Interviewer: The target is a DUF4936 family protein from Geobacteraceae, with this sequence: MNWYLLTLLPDAVAAGVPARVKDDFTAAFRAAGGPRTMALFRRESEGALELFFTPECPRHAMDLLERYGATPCDAPSLLGLELLVGHNEITYYLTT

The starting minibinder is: SRDAEVLLEMIIALRIAVAQFEDEDILAEAFDMIYEKYKDEISDEARDLYREYADFALEYVRKGGDKKELLRELAKIYDEHA

Backbone model:
């Protein structure tokens, strides 16, 4: 699995960037309709937010990660990670 | 291993379904669809593990268990295979 990290510093958090990132990823995941599981997780760290993305990202979602400055990272422990956005064809099928 | 890699993806899919759905019957259907999607990529041993984890999650929901606690338990299971 490929993991990516985006760190939102306290000023970005205060400016409402986390909500914008969540909305952008939700829209991108819906538009991509990818066949495999994609997920965006968050963790608070010293007033910043760490956003982890895995497993495989559709091209459109990767463009959003690059726009916000996401970087490759090692797989994190899922303990303490909150799921912000999840997508796979199964959950889309059951919601539509 | 291949089994571990696919199980990790399946466990994330379980967590996504638990986070998105409240209805026990919808969750059971989602868990069956996850199994059918990935079953041919894994051994019988990994198939048995997935079924154990899906049954655990469904029983937790049937008992009216706390969703946040269930998601935490699934994260522990994920970390055991990571």
């Amino acid at each position: 699995m490929n993991w990516y990290l985006l760190t939102l510093l306290p000023d970005a958090v205060a400016a409402g960037v986390p909500a914008r990132v969540k909305d952008d990823f939700t829209a991108a995941f819906r538009a991509a309709g990818g066949p495999r599981t994609m997920a965006l997780f968050r963790r608070e760290s010293e007033g910043a937010l760490e956003l982890f993305f895995t497993p495989e990202c559709p091209r459109h979602a990767m463009d959003l990660l690059e726009r916000y400055g996401a970087t490759p990272c090692d797989a994190p422990s899922l303990l303490g990670l909150e799921l912000l956005v999840g997508h796979n064809e199964i959950t889309y099928y059951l919601t539509t | 291993s291949r089994d571990a890699e696919v199980l990790l993806e399946m466990i994330i899919a379980l967590r996504i379904a638990v986070a998105q759905f409240e209805d026990e019957d919808i969750l059971a259907e989602a868990f069956d669809m996850i199994y059918e999607k990935y079953k041919d990529e894994i051994s019988d041993e990994a198939r048995d593990l997935y079924r154990e984890y899906a049954d655990f999650a469904l029983e937790y929901v049937r008992k009216g268990g706390d969703k946040k606690e269930l998601l935490r338990e699934l994260a522990k299971i994920y970390d055991e295979h990571a």

All structures and binding effects here are computed predictions, not measurements.

In A75K+Y78W, the binder's original Ala75 sits against target Leu78 and Leu79, and its Tyr78 against target Leu78. If this mutant were made, would it lose grip on the target?

Designer: Yes, its predicted grip would loosen. The mutant cannot be placed reliably. Lysine may suit that leucine patch poorly, but the two edits cannot be separated.

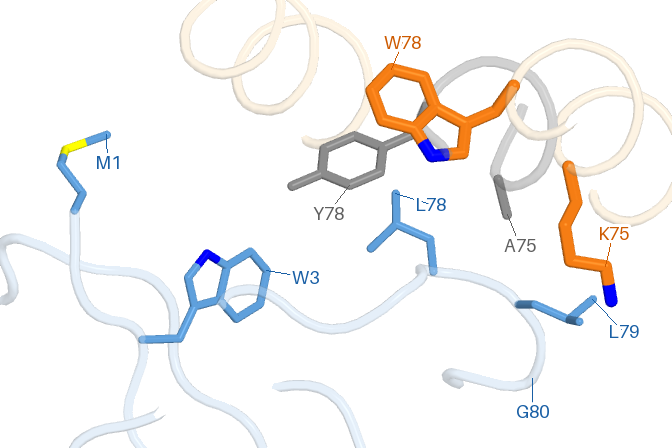
A75K+Y78W near target Trp3, Leu78 and Leu79, with old side chains gray, new ones orange and target residues blue. Dashes in these pictures mark polar contacts in a single prediction; the text follows the consensus of the predictions, so the two can differ.

Interviewer: Binder Tyr38 grazes target Thr37, while binder Asp79 hydrogen-bonds to target Ser77 and the Leu78 backbone. Does Y38T+D79F weaken the interaction?

Designer: Yes, it greatly weakens the modelled interaction, and no dependable binding arrangement emerges. Phenylalanine cannot make aspartate's hydrogen bonds, which probably contributes.

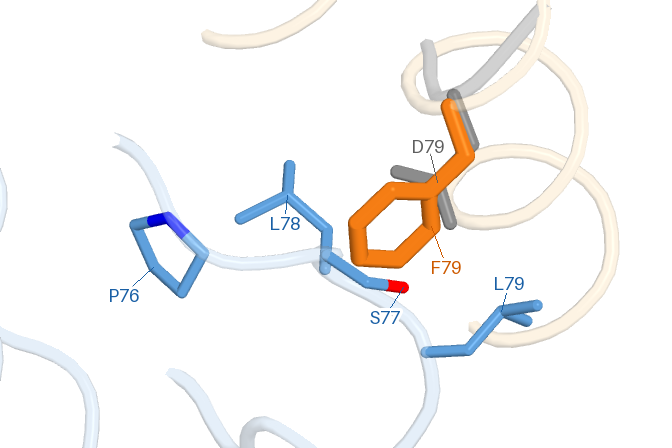
D79F overlaid on the earlier design's pose, beside target Ser77 and Leu78.

Interviewer: Ile16, in the binder's first helix, rests on target Gly86 and Thr91. Does I16Y leave affinity intact?

Designer: No, predicted affinity drops. Tyrosine keeps both contacts, reaches target Leu83 and hydrogen-bonds to the Gly86 backbone. Those contacts don't explain the loss, though the ring may be too bulky here.

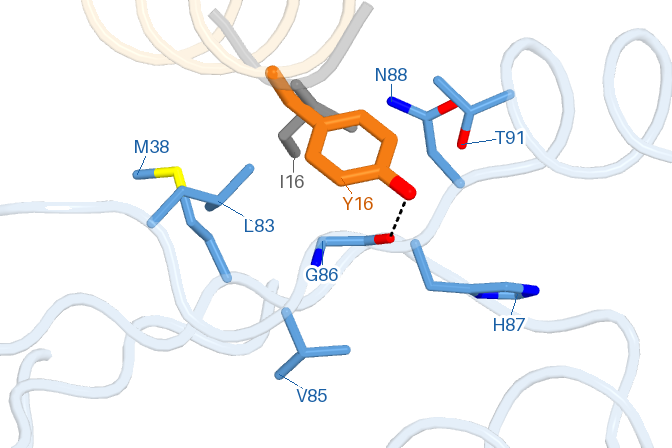
I16Y among target Leu83, Gly86 and Thr91.

Interviewer: The binder's loop residue Phe21 covers target Thr91, Leu94 and Thr95, and its Tyr78 meets target Leu78. Would F21S+Y78H lose grip?

Designer: Yes, its computed grip would loosen sharply, leaving its placement uncertain. Trading a large hydrophobic ring for a small polar serine is a plausible cause, though histidine may contribute.

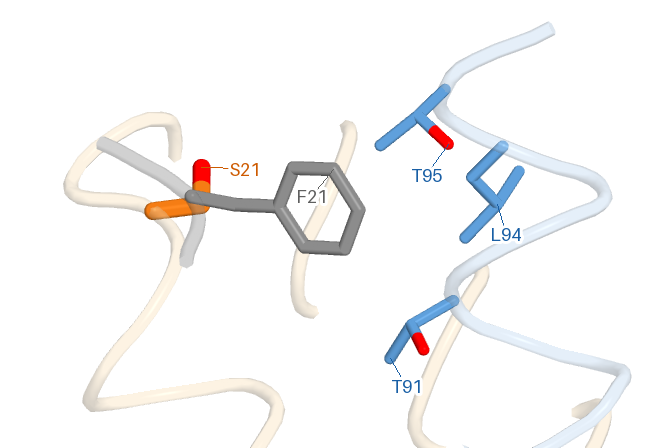
F21S superimposed on the earlier pose, with target Thr91, Leu94 and Thr95.

Interviewer: Binder Ile12 contacts target Met1 and Phe41, and binder Ala30 just brushes target Ile90 and Leu94. Does I12S+A30L weaken the interaction?

Designer: Yes, the predicted interaction is far weaker, with no trustworthy structure to inspect. Serine may give up hydrophobic contact, leucine may crowd the interface, or both.

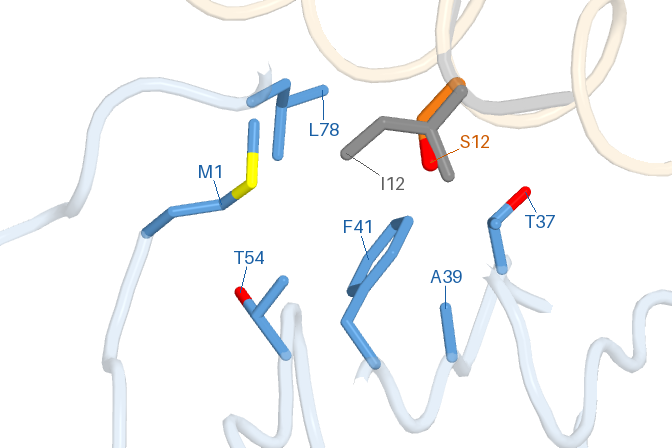
I12S laid over the earlier pose, near target Met1 and Phe41.

Interviewer: Binder Glu41 has no consistent target contact, while binder Tyr78 leans on target Leu78. Does E41D+Y78A leave affinity intact?

Designer: Yes, predicted affinity is essentially intact. Alanine still touches target Leu78, and binder Lys37 gains a salt bridge to target Glu56. The tyrosine ring therefore looks dispensable, but the starting design remains the running best.

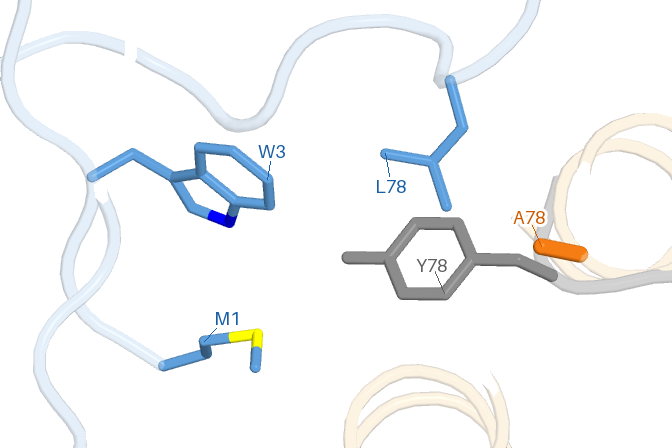
Y78A beside target Met1, Trp3 and Leu78.

Interviewer: Binder Ala17 and Ile26 lightly touch target Thr91 and Leu94, respectively. Would A17L+I26V lose grip?

Designer: No, its modelled grip stays about the same, and neither edit is kept. Binder Leu17 reaches target Ile90, but Val26 has no stable partner. Binder Ile12 also leaves target Met1, and binder Met33 leaves target Leu94, so gains and losses may cancel.

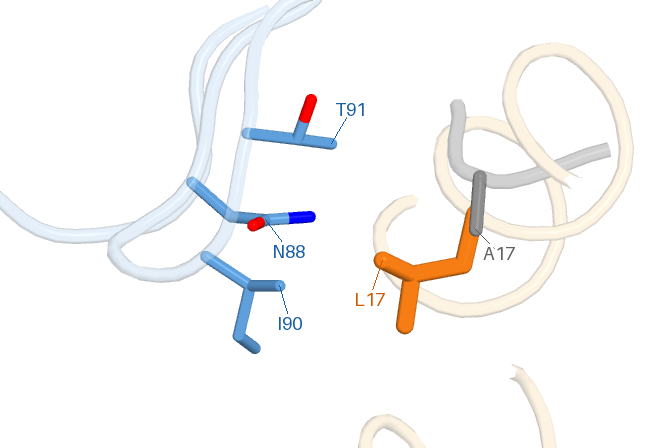
A17L with target Asn88, Ile90 and Thr91.

Interviewer: Binder Arg15 skims target Phe41, Leu78, Leu81 and Leu83, and binder Ile34 presses on target Ile90. Does R15P+I34A weaken the interaction?

Designer: Yes, it weakens the predicted interaction, and the bound arrangement is unclear. Proline could disrupt the first helix, while alanine offers less hydrophobic surface from the second.

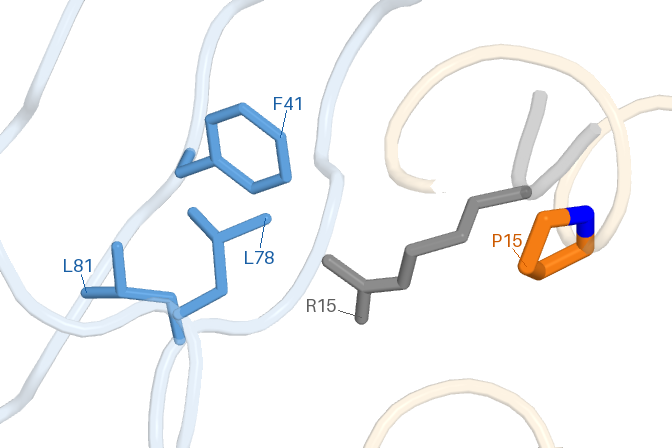
R15P placed on the earlier pose, near target Phe41, Leu78 and Leu81.

Interviewer: Binder Gln20 hydrogen-bonds to target Thr91, and its neighbor Phe21 lies across target Thr91, Leu94 and Thr95. Does Q20D+F21I leave affinity intact?

Designer: No, predicted affinity actually increases greatly, and this mutant becomes the running best. Asp20 touches target Thr91 without the hydrogen bond, and Ile21 holds target Thr91 and Thr95. Binder Ile16 gains target His87 and Asn88, and binder Ile26 gains target Leu94, although binder Met33 and Lys76 lose target Tyr93 and Leu79, respectively. The smaller side chains may let this region settle closer, but neither edit can take the credit alone.

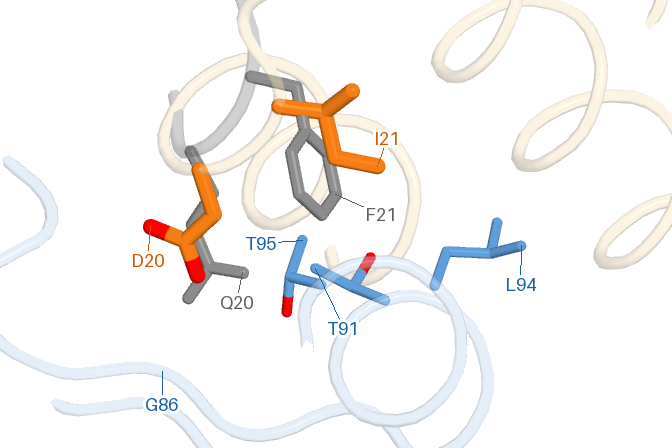
Q20D+F21I against target Thr91, Leu94 and Thr95.

Interviewer: In that design, binder Leu8 contacts target Trp3 and Leu78, and binder Ile12 contacts target Trp3, Thr37 and Phe41. Would L8R+I12V lose grip?

Designer: Yes, its grip is expected to loosen. Arg8 finds no lasting partner, and Val12 retains only target Thr37. Binder Tyr38 picks up target Arg36 and Thr37, but that apparently cannot replace the hydrophobic packing.

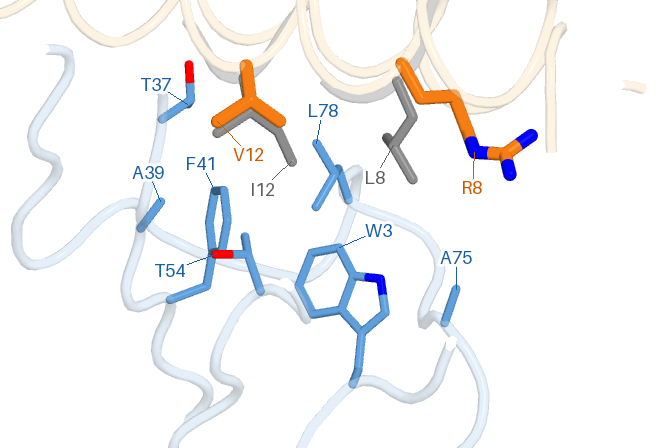
L8R+I12V near target Trp3, Thr37, Phe41 and Leu78.

Interviewer: Binder Ala17 still only grazes target Thr91. Does A17L alone weaken the interaction?

Designer: Yes, it weakens the computed interaction severely. Leu17 meets target Ile90 and Thr91, but binder Ile16 and Ile21 both lose Thr91, and Ile21 also loses target Thr95. Leucine seems to displace its neighbors. It is tolerated alongside I26V in the starting design, so its cost probably depends on its surroundings.

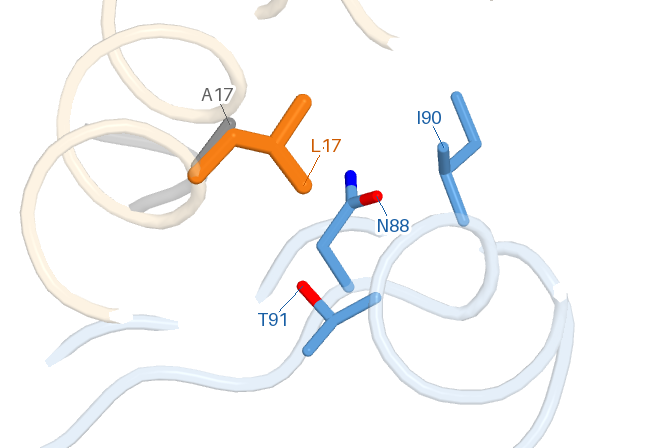
A17L beside target Asn88, Ile90 and Thr91.

Interviewer: Binder Ile21 rests on target Thr91 and Thr95, and binder Ala75 on target Leu78 and Leu79. Does I21T+A75V leave affinity intact?

Designer: No, predicted affinity drops steeply. Valine keeps both leucines, but binder Thr21 and Asp20 lose target Thr91. That suggests position 21 needs a hydrophobic side chain, though valine's extra bulk could also matter.

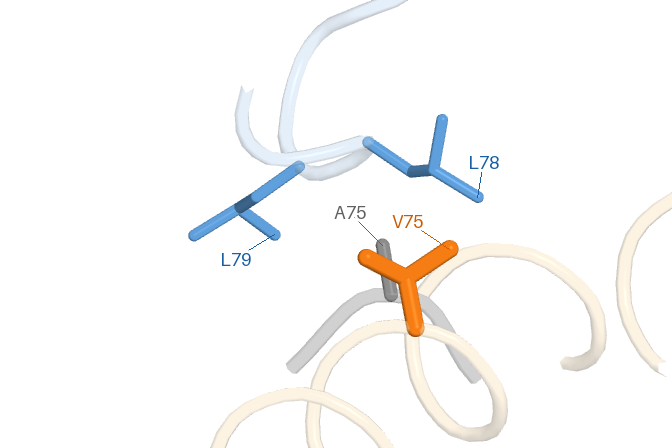
A75V against target Leu78 and Leu79.

Interviewer: Binder Arg15 hydrogen-bonds to the backbone of target Leu81, while Leu71, in the binder's fourth helix, has no regular contact. Would R15I+L71F lose grip?

Designer: No, its predicted grip would tighten, and both edits join the running best. Ile15 only brushes target Leu78 and Leu83, but Phe71 lies against target Phe41, Leu81 and Glu82. Binder Asp79 regains target Ser77 and its bond to the Leu78 backbone, while binder Ile12 loses target Phe41. The ring plausibly fills a largely hydrophobic patch, although this mutant doesn't isolate its effect.

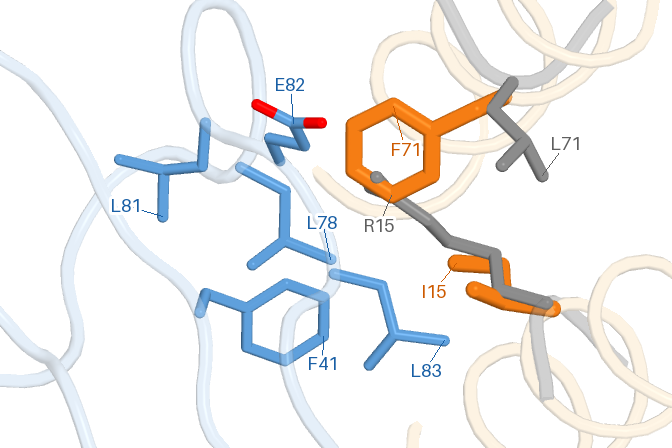
R15I+L71F among target Phe41, Leu78, Leu81, Glu82 and Leu83.

Interviewer: Lys37, in the binder's second helix, forms a salt bridge with target Glu89, touches Ile90 and hydrogen-bonds to the Pro35 backbone. Does K37D weaken the interaction?

Designer: No, the modelled interaction tightens, and the edit is carried forward. Asp37 makes a salt bridge and a backbone hydrogen bond with target Arg36. Binder Tyr38 now rests on that arginine and hydrogen-bonds to target Thr37, and binder Ile12 recovers target Phe41. These gains seem to outweigh having a negative charge near target Glu89.

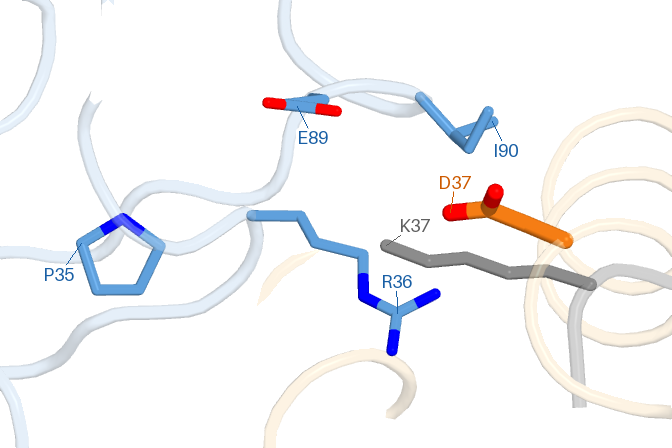
K37D with target Pro35, Arg36, Glu89 and Ile90.

Interviewer: So binder Tyr38 holds target Arg36 and Thr37, while binder Phe71 holds target Phe41 and Leu81. Does Y38H+F71M leave affinity intact?

Designer: No, computed affinity drops. Neither new residue stays in contact, and binder Asp37 loses its backbone bond to target Arg36. One or both of the original aromatic side chains probably supply a shape that the replacements lack.

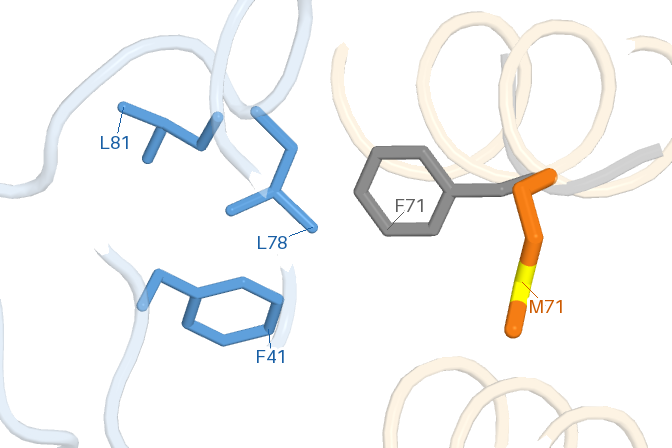
F71M near target Phe41, Leu78 and Leu81.

Interviewer: Binder Met33 spans target Ile90, Tyr93 and Leu94, and binder Tyr78 touches target Leu78. Would M33V+Y78L lose grip?

Designer: Yes, its predicted grip would loosen greatly. Val33 reaches only target Ile90, and the new leucine hardly meets target Leu78. Since alanine is tolerated at binder position 78 in an earlier mutant, losing methionine's reach is the likelier cause.

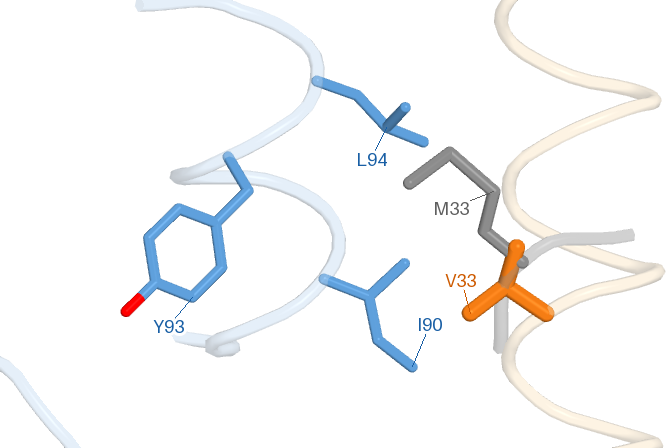
M33V facing target Ile90, Tyr93 and Leu94.

Interviewer: Binder Ile16 lies along the target strand at Gly86, His87 and Asn88. Does I16F weaken the interaction?

Designer: Yes, the predicted interaction is much weaker. Phenylalanine adds target Thr37, Met38, Ala39 and Leu83 but loses Asn88, and binder Tyr38 loses its hydrogen bond to target Thr37. As with tyrosine here, a bulky ring may disturb the surrounding fit even while touching more of the target.

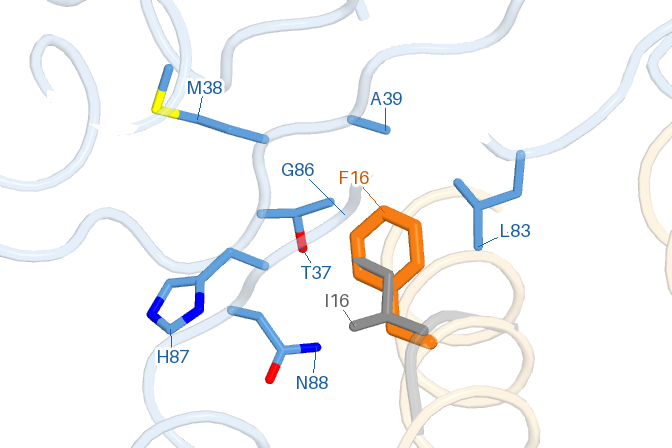
I16F among target Thr37, Met38, Leu83, Gly86, His87 and Asn88.

Interviewer: Glu9, in the binder's first helix, sits against target Thr37. Does E9L leave affinity intact?

Designer: No, modelled affinity drops. Leucine loses that contact and only skims target Glu56. A hydrophobic side chain probably suits these polar neighbors poorly.

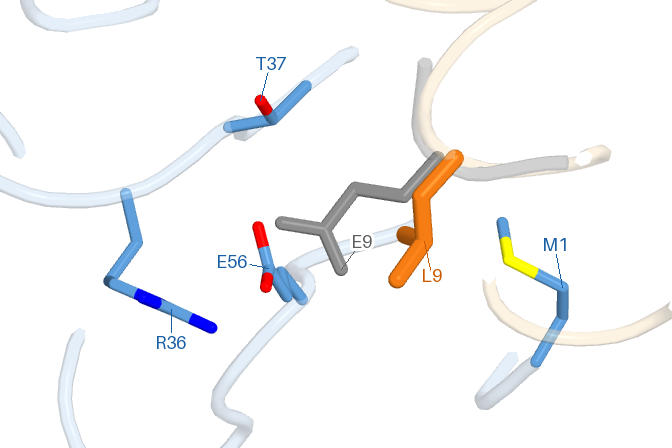
E9L near target Met1, Arg36, Thr37 and Glu56.

Interviewer: Which design comes out best overall?

Designer: The one carrying R15I+Q20D+F21I+K37D+L71F, which is predicted to bind far better than the start: SRDAEVLLEMIIALIIAVADIEDEDILAEAFDMIYEDYKDEISDEARDLYREYADFALEYVRKGGDKKELFRELAKIYDEHA

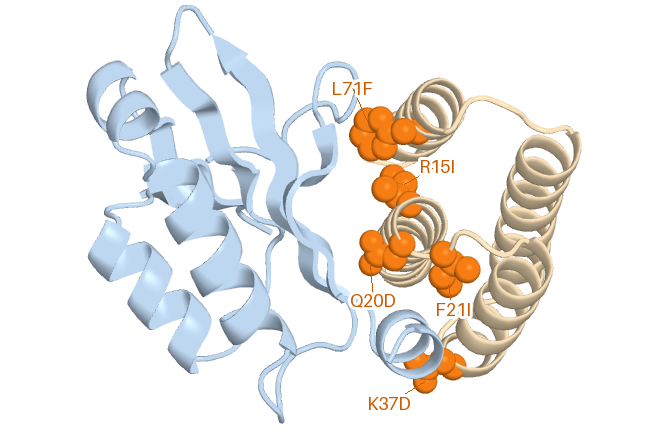
The whole final complex, with the target pale blue, the binder pale orange and side chains that differ from the start as orange spheres.

Interviewer: What does this target want from a binder?

Designer: The predictions favor hydrophobic side chains of well-matched size. Along the target's stretch from Gly86 to Thr95, that means the binder's Ile16, Ile21 paired with Asp20, and a long Met33, supported by Ile26 and Ile34. At target Phe41 and Leu81, they favor an aromatic binder Phe71, introduced together with Ile15.

Among polar contacts, they favor an acidic binder Asp37 and a hydrogen-bonding Tyr38 facing target Arg36 and Thr37, with binder Glu9 retained nearby. Binder Asp79 and a small Ala75 appear to suit the target loop from Ser77 to Leu79, though that evidence comes from paired edits. Binder position 78 seems not to need a ring.

The predictions disfavor aromatic rings at binder position 16, leucine at 9, and leucine at 17 once Asp20 and Ile21 are present. With less certainty, they also argue against small polar residues at 21, shorter side chains at 12 or 33, and proline within the first helix.